User: The target is cytochrome c oxidase assembly factor 6 from Lipomyces: MAKLHSSEREDTQVVTRSEREKCWIARDKYFACLDKNRIMSVANQDSSMCANERSDVDSLCRQSWVDYFIQRRERNLQIDAMKRFRTQQAYDELEARESASREELRNKFVKR

The starting antibody Fv is: VH: EVQLQQSGPVLVKPGASVKISCKASGYDFTDNAMHWVRQSNGKSLEWIGRIHPFYDTASYKHNFKDKASLTVDKSSSTAYMELHSLTSEDSAVYYCARGDFDYWGQGTTLTVSS VL: QAVVTQESALTTSPGETVTLTCRSSTGAVTTSNFANWVQEKPDHLFTGLIAGTSNRLPGVPARFSGSLIGDKAALTITGAQTEDEAIYFCALGYRGLWVFGGGTKLTVL

In silico complex, binder last:
Amino acid sequence: MAKLHSSEREDTQVVTRSEREKCWIARDKYFACLDKNRIMSVANQDSSMCANERSDVDSLCRQSWVDYFIQRRERNLQIDAMKRFRTQQAYDELEARESASREELRNKFVKR
Amino acid sequence: EVQLQQSGPVLVKPGASVKISCKASGYDFTDNAMHWVRQSNGKSLEWIGRIHPFYDTASYKHNFKDKASLTVDKSSSTAYMELHSLTSEDSAVYYCARGDFDYWGQGTTLTVSS
Amino acid sequence: QAVVTQESALTTSPGETVTLTCRSSTGAVTTSNFANWVQEKPDHLFTGLIAGTSNRLPGVPARFSGSLIGDKAALTITGAQTEDEAIYFCALGYRGLWVFGGGTKLTVL
């Protein structure tokens, strides 16, 4: 079964620095591909994007690490989206205040 | 155009080893993994394993771990599969295929006969 | 060990819609299995059609589409043509390892 062939390390086996570095590079390439295709959640797709890059991650990384990296990416993207939403809301409020101030000044000038 | 050109047919006796080549052209060889697949009796396909030239690492289906050894030569854009301890059950047509199974080599017929 | 099962043979007519399926012995096929579809024509001519469940590969006619239907991966040929007579294999990924189905022989009469 594919699960038994993954490099999942449930016992005392040690992952070398070289193996870890290859895993991290493969992860970053997979996430870059997901970013390029605007994929926010891996689990919620009707289609599997970046299959070639995902196969590299699956072969080079322990499965528990793959699950962790994907969960962390999704959480970070959700946090970033929330920050952008709040920043845009603040910017929209500032523009509304400046527009109201311009209109208030015009009204004073015209009554004169 | 993407092309995968495999080495020619091989006839060997049981117990021998053979090395099959797959020369890639028309794309950056290091950007894609290469799969190896065999077709027995002109019908069923068996996935043997996969090697990625950039990482220079291979993964194998469990039953092929002792049968096949996958390597690459980046300077010649060529993937290799060495098959060990051959028996008549290994007689098949062997294919290389690019990472999305999109492009396939023409096949290499291996006949193991006493 | 996973077994991938396909219909052994299907017959259709030109202009008809036909659906080929691909079942996994381990459970429902999901997008995590990255279902691939490959066409074998006479003289051992293998060509990829669909990668990653539904992504049509370049140069593949629009009548070929991939999807998940129920617990299976599916290849649908909408408006089959006589040149579509071929053997169709699916391949399912399992954490970086792959298993091919037995292939479906499609006859177009």
């Amino acid at each position: 079964m594919a699960k038994l062939h993954s490099s999942e390390r449930e016992d005392t086996q040690v992952v070398t620095r070289s193996e870890r570095e290859k895993c991290w590079i493969a992860r970053d390439k997979y996430f870059a591909c997901l970013d390029k295709n605007r994929i926010m959640s891996v689990a919620n797709q009707d289609s599997s994007m970046c299959a070639n890059e995902r196969s590299d991650v699956d072969s080079l990384c322990r499965q528990s690490w793959v699950d962790y990296f994907i969960q962390r990416r999704e959480r970070n993207l959700q946090i970033d989206a929330m920050k952008r939403f709040r920043t845009q809301q603040a910017y929209d409020e500032l523009e509304a205040r400046e527009s109201a101030s311009r209109e208030e000044l015009r009204n004073k000038f015209v009554k004169r | 155009e993407v092309q995968l050109q495999q080495s020619g047919p091989v006839l060997v006796k049981p117990g021998a080893s053979v090395k099959i080549s797959c020369k890639a052209s028309g794309y950056d060889f290091t950007d894609n993994a290469m799969h190896w697949v065999r077709q027995s009796n002109g019908k069923s396909l068996e996935w043997i394993g996969r090697i990625h030239p950039f990482y220079d690492t291979a993964s194998y289906k469990h039953n092929f771990k002792d049968k096949a050894s996958l390597t690459v030569d980046k300077s010649s854009s060529t993937a290799y599969m060495e098959l060990h301890s051959l028996t008549s059950e290994d007689s098949a047509v062997y294919y290389c295929a690019r990472g999305d199974f999109d492009y396939w080599g023409q096949g290499t017929t291996l006949t193991v006969s006493s | 060990q996973a077994v991938v099962t396909q219909e052994s043979a299907l017959t259709t007519s030109p202009g008809e819609t036909v659906t080929l399926t691909c079942r996994s012995s381990t459970g429902a096929v999901t997008t995590s299995n990255f279902a691939n579809w490959v066409q074998e024509k006479p003289d051992h001519l293998f060509t990829g059609l669909i990668a990653g469940t539904s992504n049509r590969l370049p140069g593949v006619p629009a009548r070929f589409s991939g999807s998940l239907i129920g617990d299976k991966a599916a290849l649908t040929i909408t408006g089959a043509q006589t040149e579509d007579e071929a053997i169709y294999f699916c391949a399912l990924g399992y954490r970086g390892l792959w298993v091919f189905g037995g292939g479906t022989k499609l006859t177009v009469l």

Where do they meet?

Expert: On a mostly helical surface. Numbering each chain sequentially, the heavy chain covers target Lys22, Ile25, Ala26, Lys29, Asn52, Asp56 and Leu60, while the light chain meets target Ser47, Ser48, Ala51, Arg54 and Gln63. All structures and binding outcomes here are computational predictions, not observations.

User: Does heavy-chain Phe54Leu/Ser59Glu with light-chain Phe34Gln improve or worsen binding?

Expert: Neither; the prediction looks neutral, so the starting design remains the reference, our running best. Heavy-chain Leu54 keeps target Lys29 but loses Ile25, while heavy-chain Glu59 gains a hydrogen bond to target Ser59. Light-chain Gln34 trades packing against target Ser48 and Ala51 for a bond to the Ala51 backbone. The pose shifts, and gains may offset losses.

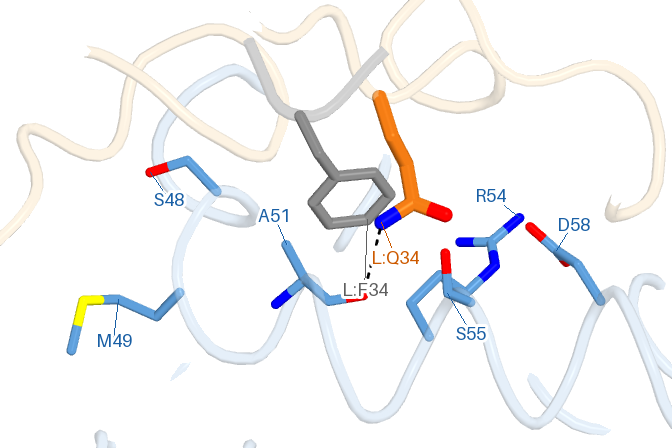
Light-chain Phe34Gln near target Ser48, Ala51 and Arg54, with the old side chain gray, the new orange and target residues blue. The close-ups each come from a single predicted structure, whose polar contacts are dashed; some don't hold up in repeat predictions, and the text doesn't count them.

User: Is heavy-chain Asp100Leu with light-chain Thr53Val a gain or a loss?

Expert: A predicted gain, and both changes enter the reference. Heavy-chain Asp100 only grazes target Asn52, whereas leucine rests against Ala51 and Asn52. Light-chain Val53 gives up threonine's hydrogen bond to target Ser48, and the pose moves. A nonpolar side chain plausibly suits the alanine better than a charge does, but neither change is tested alone.

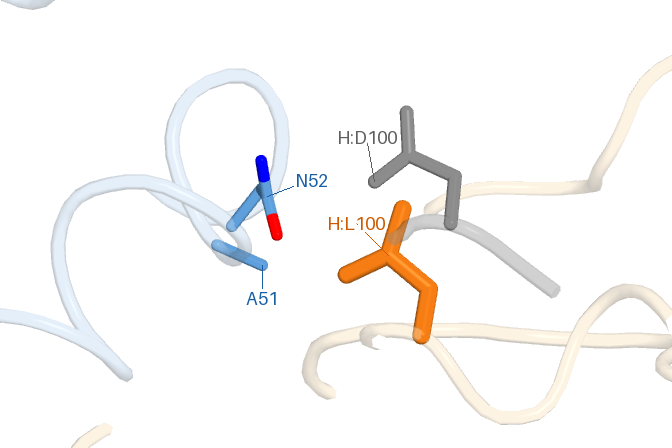
Heavy-chain Asp100Leu beside target Ala51 and Asn52.

User: After heavy-chain Tyr55Phe/Thr57Pro/Leu100Arg, how well does the antibody bind?

Expert: Much less well, by prediction. In the reference, heavy-chain Tyr55 touches target Lys22, Ile25, Ala26, Asp56 and Leu60, with heavy-chain Thr57 alongside. The variant cannot be placed reliably, so the missing hydroxyl, proline's backbone constraint and the added charge all remain suspects.

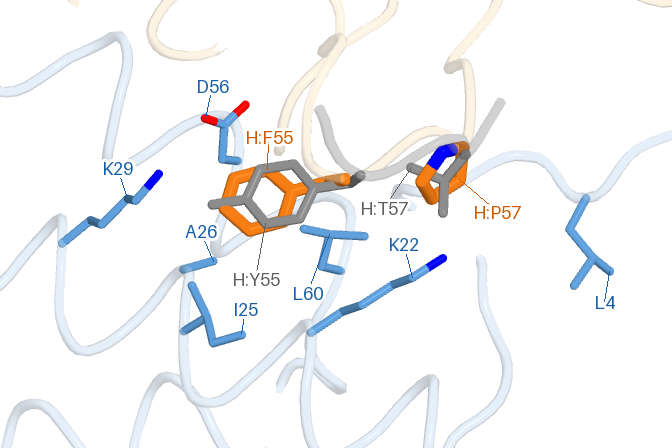
Heavy-chain Tyr55Phe/Thr57Pro near target Lys22, Ile25 and Leu60.

User: In which direction does heavy-chain Phe54Trp/Tyr55Leu with light-chain Val53Arg push binding?

Expert: Downward, in the model. Heavy-chain Leu55 keeps target Ile25 and Leu60 but loses Lys22, Ala26 and Asp56, and heavy-chain Trp54 hardly reaches the target. Light-chain Arg53 meets target Asp46 in a shifted pose, apparently too little compensation.

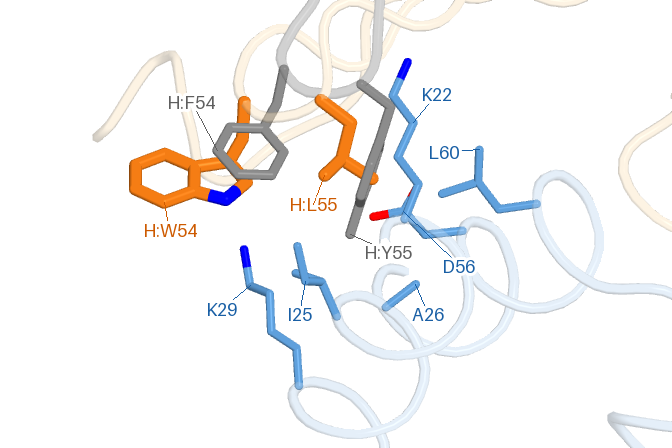
Heavy-chain Phe54Trp/Tyr55Leu near target Ile25, Lys29 and Leu60.

User: What does heavy-chain Tyr55Lys with light-chain Phe34Ile do?

Expert: It greatly weakens predicted binding, leaving no dependable pose. Light-chain Phe34 normally lies against target Ala51 and Arg54, and heavy-chain Tyr55 beside target Lys22. A lysine replacing that tyrosine could be repelled, though this trial cannot separate the changes.

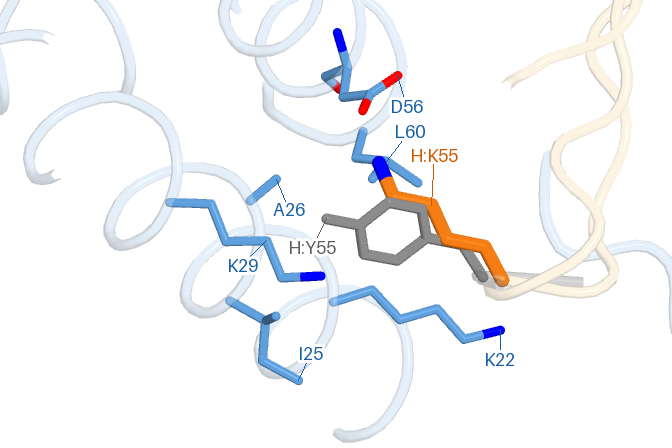
Heavy-chain Tyr55Lys laid onto the reference pose, near target Lys22, Ile25 and Lys29.

User: Which way does affinity move with light-chain Asn55Leu/Arg95Asn?

Expert: Downward, as computed. Light-chain position 55 touches target Ser48 either way, but light-chain Asn95 loses arginine's hydrogen bond and packing with target Gln63. That is the visible difference, though not necessarily the cause.

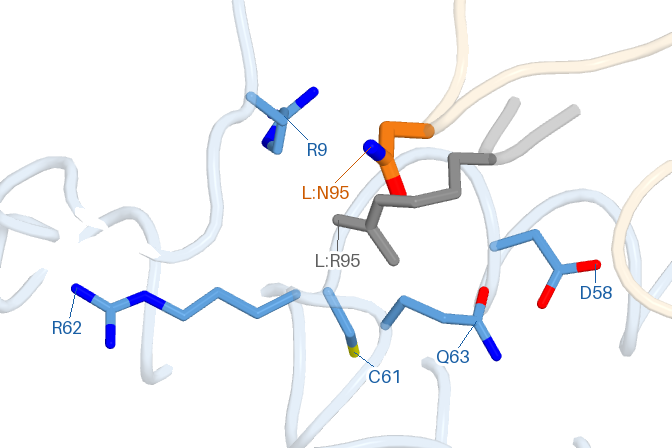
Light-chain Arg95Asn near target Asp58 and Gln63.

User: Does heavy-chain Asp56Glu/Leu100Phe with light-chain Gly96Asp improve or worsen binding?

Expert: It worsens predicted binding sharply, and the new contacts are uncertain. Phenylalanine may be too bulky for leucine's spot on target Ala51 and Asn52, or light-chain Asp96 may repel target Asp58, which the glycine just skims.

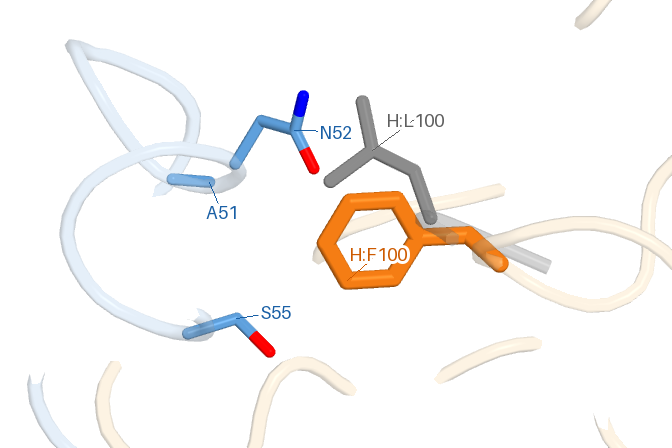
Heavy-chain Leu100Phe near target Ala51, Asn52 and Ser55.

User: Is light-chain Phe34Ile alone a gain or a loss?

Expert: A large predicted gain, which joins the reference. Packing moves from target Ala51 and Arg54 to Arg54 and Ser55, and the light chain picks up target Lys3 and Leu4 elsewhere. The compact, branched side chain seems to fit this helix better than the ring. This also points to heavy-chain Tyr55Lys as the problem in the earlier pairing.

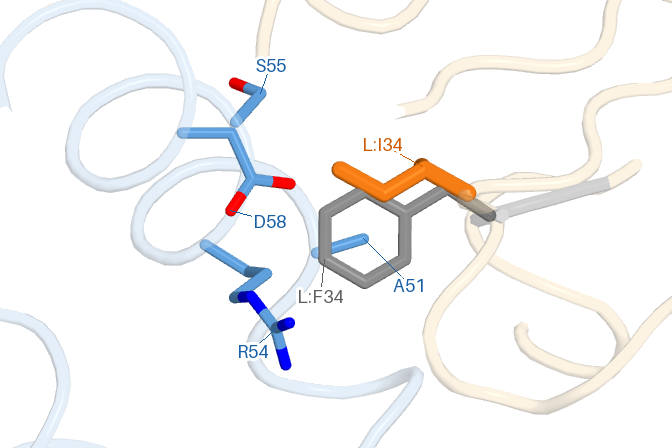
Light-chain Phe34Ile near target Ala51, Arg54 and Ser55.

User: After heavy-chain Tyr55Asp with light-chain Asn33Ile, how well does it bind?

Expert: Far less well, the model predicts, with no trustworthy placement. Aspartate would offer little to target Ile25, Ala26 and Leu60, where the tyrosine sits. Isoleucine's side chain also cannot reproduce the asparagine's hydrogen bond to the backbone of target Ala2. Either could matter.

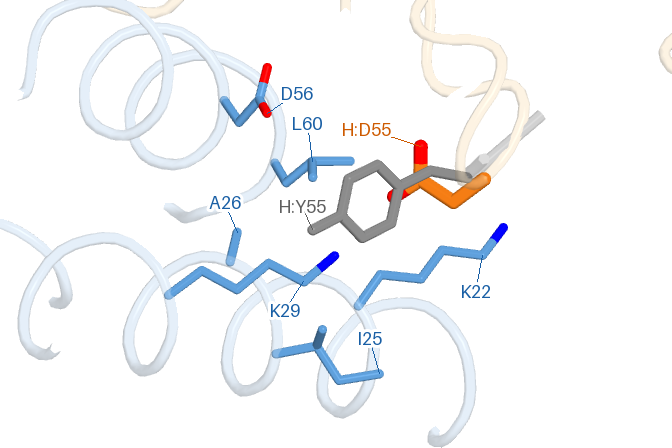
Heavy-chain Tyr55Asp laid onto the reference pose, near target Ile25, Ala26 and Leu60.

User: In which direction does heavy-chain His52Lys push binding?

Expert: Steeply downward, by prediction. The histidine hydrogen-bonds to target Asp56. Lysine could in principle pair with that acid, yet no convincing pose emerges, suggesting that the ring's shape and reach matter more than a positive charge.

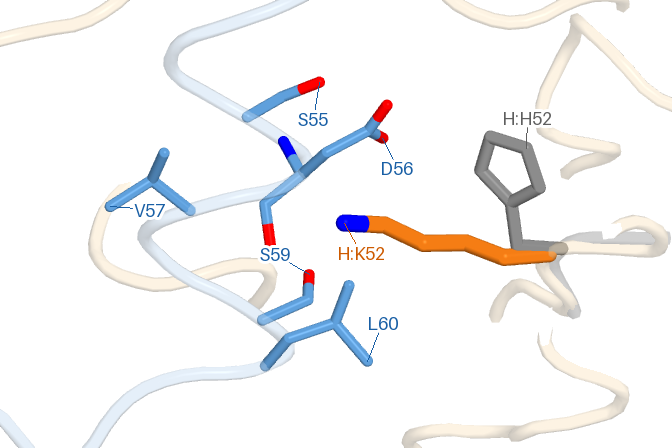
Heavy-chain His52Lys laid onto the reference pose, near target Asp56, Ser59 and Leu60.

User: What does heavy-chain Leu100Asn with light-chain Ile34Phe do?

Expert: It weakens modelled binding greatly. Heavy-chain Asn100 bonds through its backbone to target Asn52 but loses leucine's packing. Light-chain Phe34 leaves target Ser55 for Ala51, the pose shifts, and contacts with target Lys3 and Leu4 are lost. Both changes may contribute.

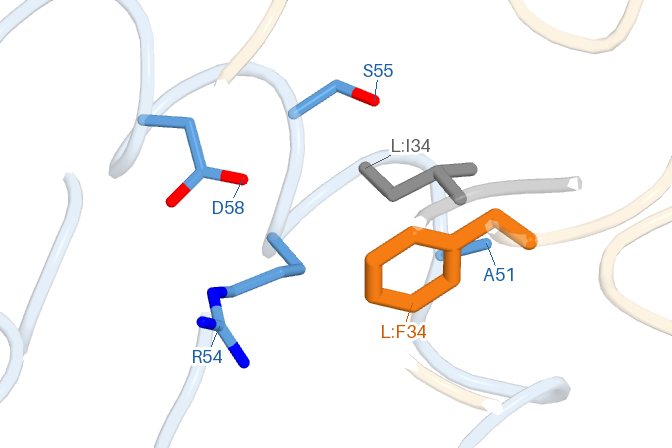
Light-chain Ile34Phe near target Ala51, Arg54 and Ser55.

User: Which way does affinity move with heavy-chain Asn32Asp/Thr57Val and light-chain Arg95Gly?

Expert: Upward, in the prediction, and the reference takes all three. As the pose adjusts, heavy-chain Asp32 gains a hydrogen bond to target Asn52, and heavy-chain Val57 touches target Lys22 as well as Leu60. Light-chain Gly95 sacrifices packing against target Gln63 and a salt bridge to Asp67, but removes a positive charge near target Arg54. Relieved repulsion may help, though no single change can be credited.

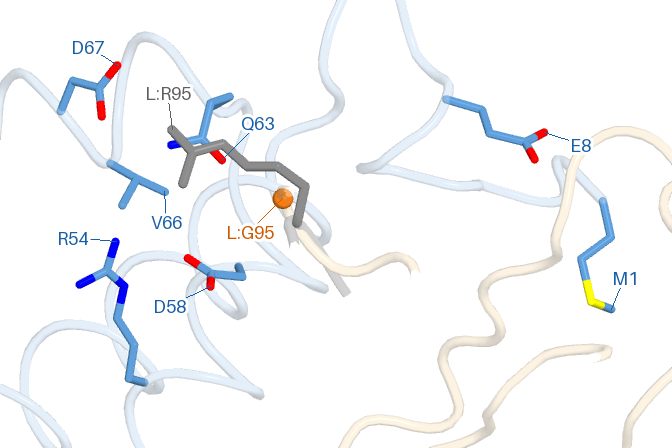
Light-chain Arg95Gly near target Arg54, Gln63 and Asp67.

User: Does heavy-chain Tyr55Gly/Val57Leu improve or worsen binding?

Expert: It worsens computed binding severely, and the placement becomes unreliable. Both original residues lean on target Lys22 and Leu60. Glycine removes the ring and may loosen the loop, which a larger neighbor apparently cannot repair.

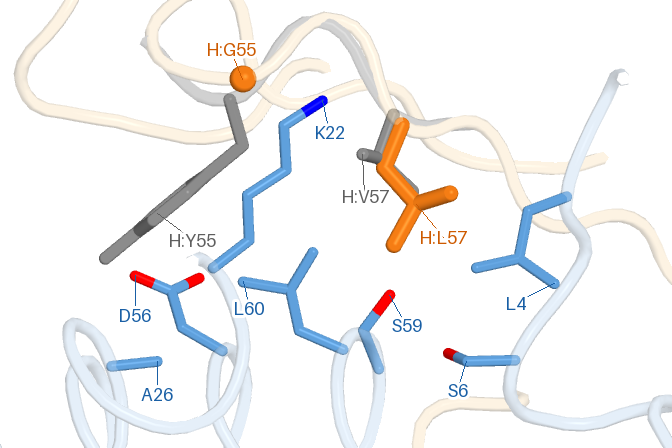
Heavy-chain Tyr55Gly/Val57Leu laid onto the reference pose, near target Lys22 and Leu60.

User: Is heavy-chain Tyr55Gly with light-chain Ser54Glu/Gly95Ser a gain or a loss?

Expert: A large predicted loss, without a credible pose. Besides the tyrosine, it removes the light-chain Ser54 hydroxyl that bonds to target Ser48. Light-chain Gly95 has little contact to lose, but each change's share is unknown.

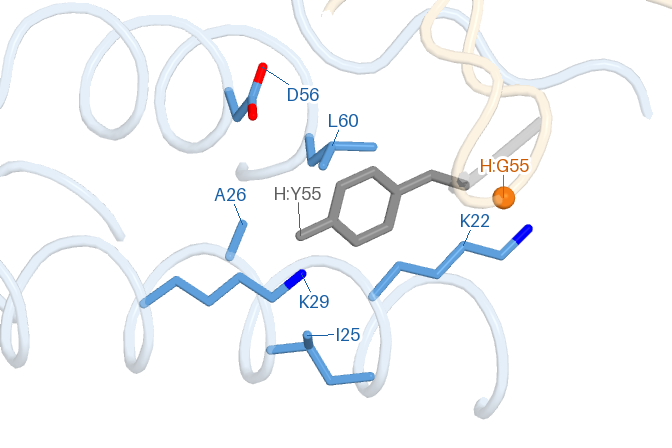
Heavy-chain Tyr55Gly laid onto the reference pose, near target Lys22, Ile25 and Leu60.

User: After light-chain Gly52Tyr, how well does it bind?

Expert: Much less well, according to the model. Glycine only brushes target Ser48 and Ala51. Tyrosine presses against both and Met49, but light-chain Ser54 loses its bond to target Ser48. The ring probably crowds a close approach.

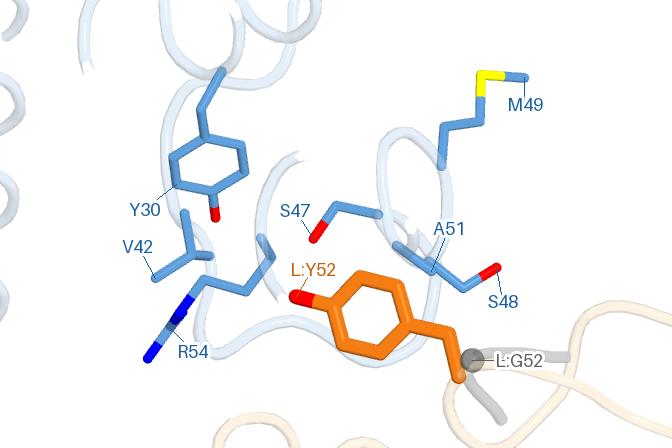
Light-chain Gly52Tyr near target Ser48, Met49 and Ala51.

User: In which direction does heavy-chain Tyr55Leu alone push binding?

Expert: Far downward, as predicted, with no settled pose. Hydrophobicity alone seems insufficient: spanning target Lys22, Ile25, Ala26 and Leu60 may take tyrosine's long, flat shape, and perhaps its hydroxyl.

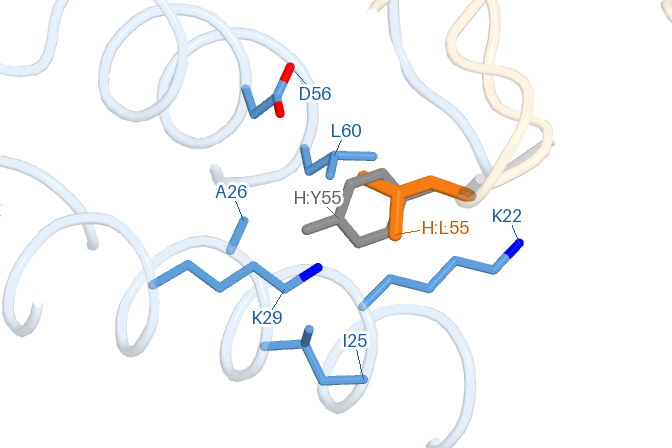
Heavy-chain Tyr55Leu near target Lys22, Ile25, Ala26 and Leu60.

User: What does light-chain Ile34Phe do by itself?

Expert: It strongly weakens predicted binding. The ring again exchanges target Ser55 for Ala51. Heavy-chain Arg50 also loses its hydrogen bond to the target Ser55 backbone, and heavy-chain Ser59 its bond to target Ser59, so this position may influence how both chains sit.

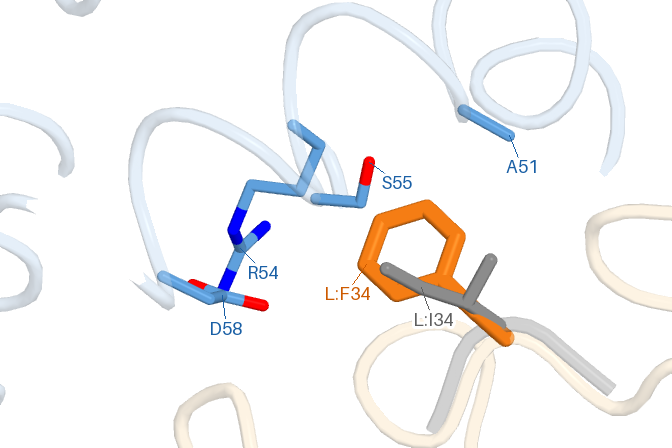
Light-chain Ile34Phe beside target Ala51, Arg54, Ser55 and Asp58.

User: Which design comes out best, and what does this target want?

Expert: The best carries heavy-chain Asn32Asp/Thr57Val/Asp100Leu and light-chain Phe34Ile/Thr53Val/Arg95Gly. It is predicted to bind far better than the start, with a confidently modelled interface.

Its sequence is: VH: EVQLQQSGPVLVKPGASVKISCKASGYDFTDDAMHWVRQSNGKSLEWIGRIHPFYDVASYKHNFKDKASLTVDKSSSTAYMELHSLTSEDSAVYYCARGLFDYWGQGTTLTVSS VL: QAVVTQESALTTSPGETVTLTCRSSTGAVTTSNIANWVQEKPDHLFTGLIAGVSNRLPGVPARFSGSLIGDKAALTITGAQTEDEAIYFCALGYGGLWVFGGGTKLTVL

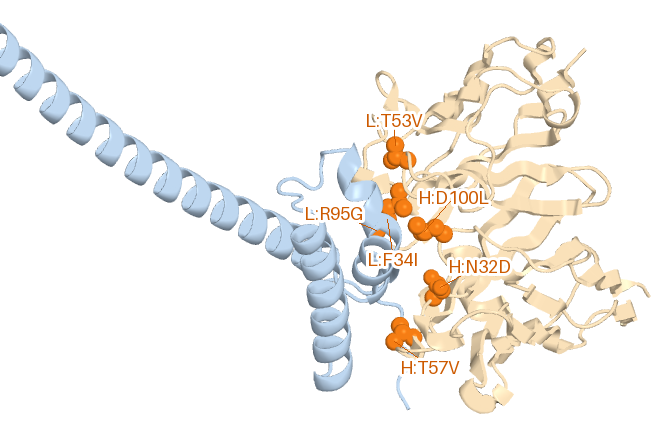
The final complex, with the target pale blue, the antibody pale orange and side chains differing from the start as orange spheres.

The predictions favor tyrosine at heavy-chain 55 across target Lys22, Ile25, Ala26 and Leu60, histidine at heavy-chain 52 against target Asp56, and compact, branched isoleucine at light-chain 34 against target Arg54 and Ser55. Heavy-chain Arg50, never varied, adds a salt bridge to target Asp56.

With less certainty, because they arrive in groups, the predictions also favor aliphatic residues at heavy-chain 57 and 100 and light-chain 53, aspartate at heavy-chain 32 facing target Asn52, and glycine at light-chain 95. They argue against replacing heavy-chain Tyr55, putting lysine at heavy-chain 52, or placing aromatic bulk at light-chain 34 or 52, even where it adds contact.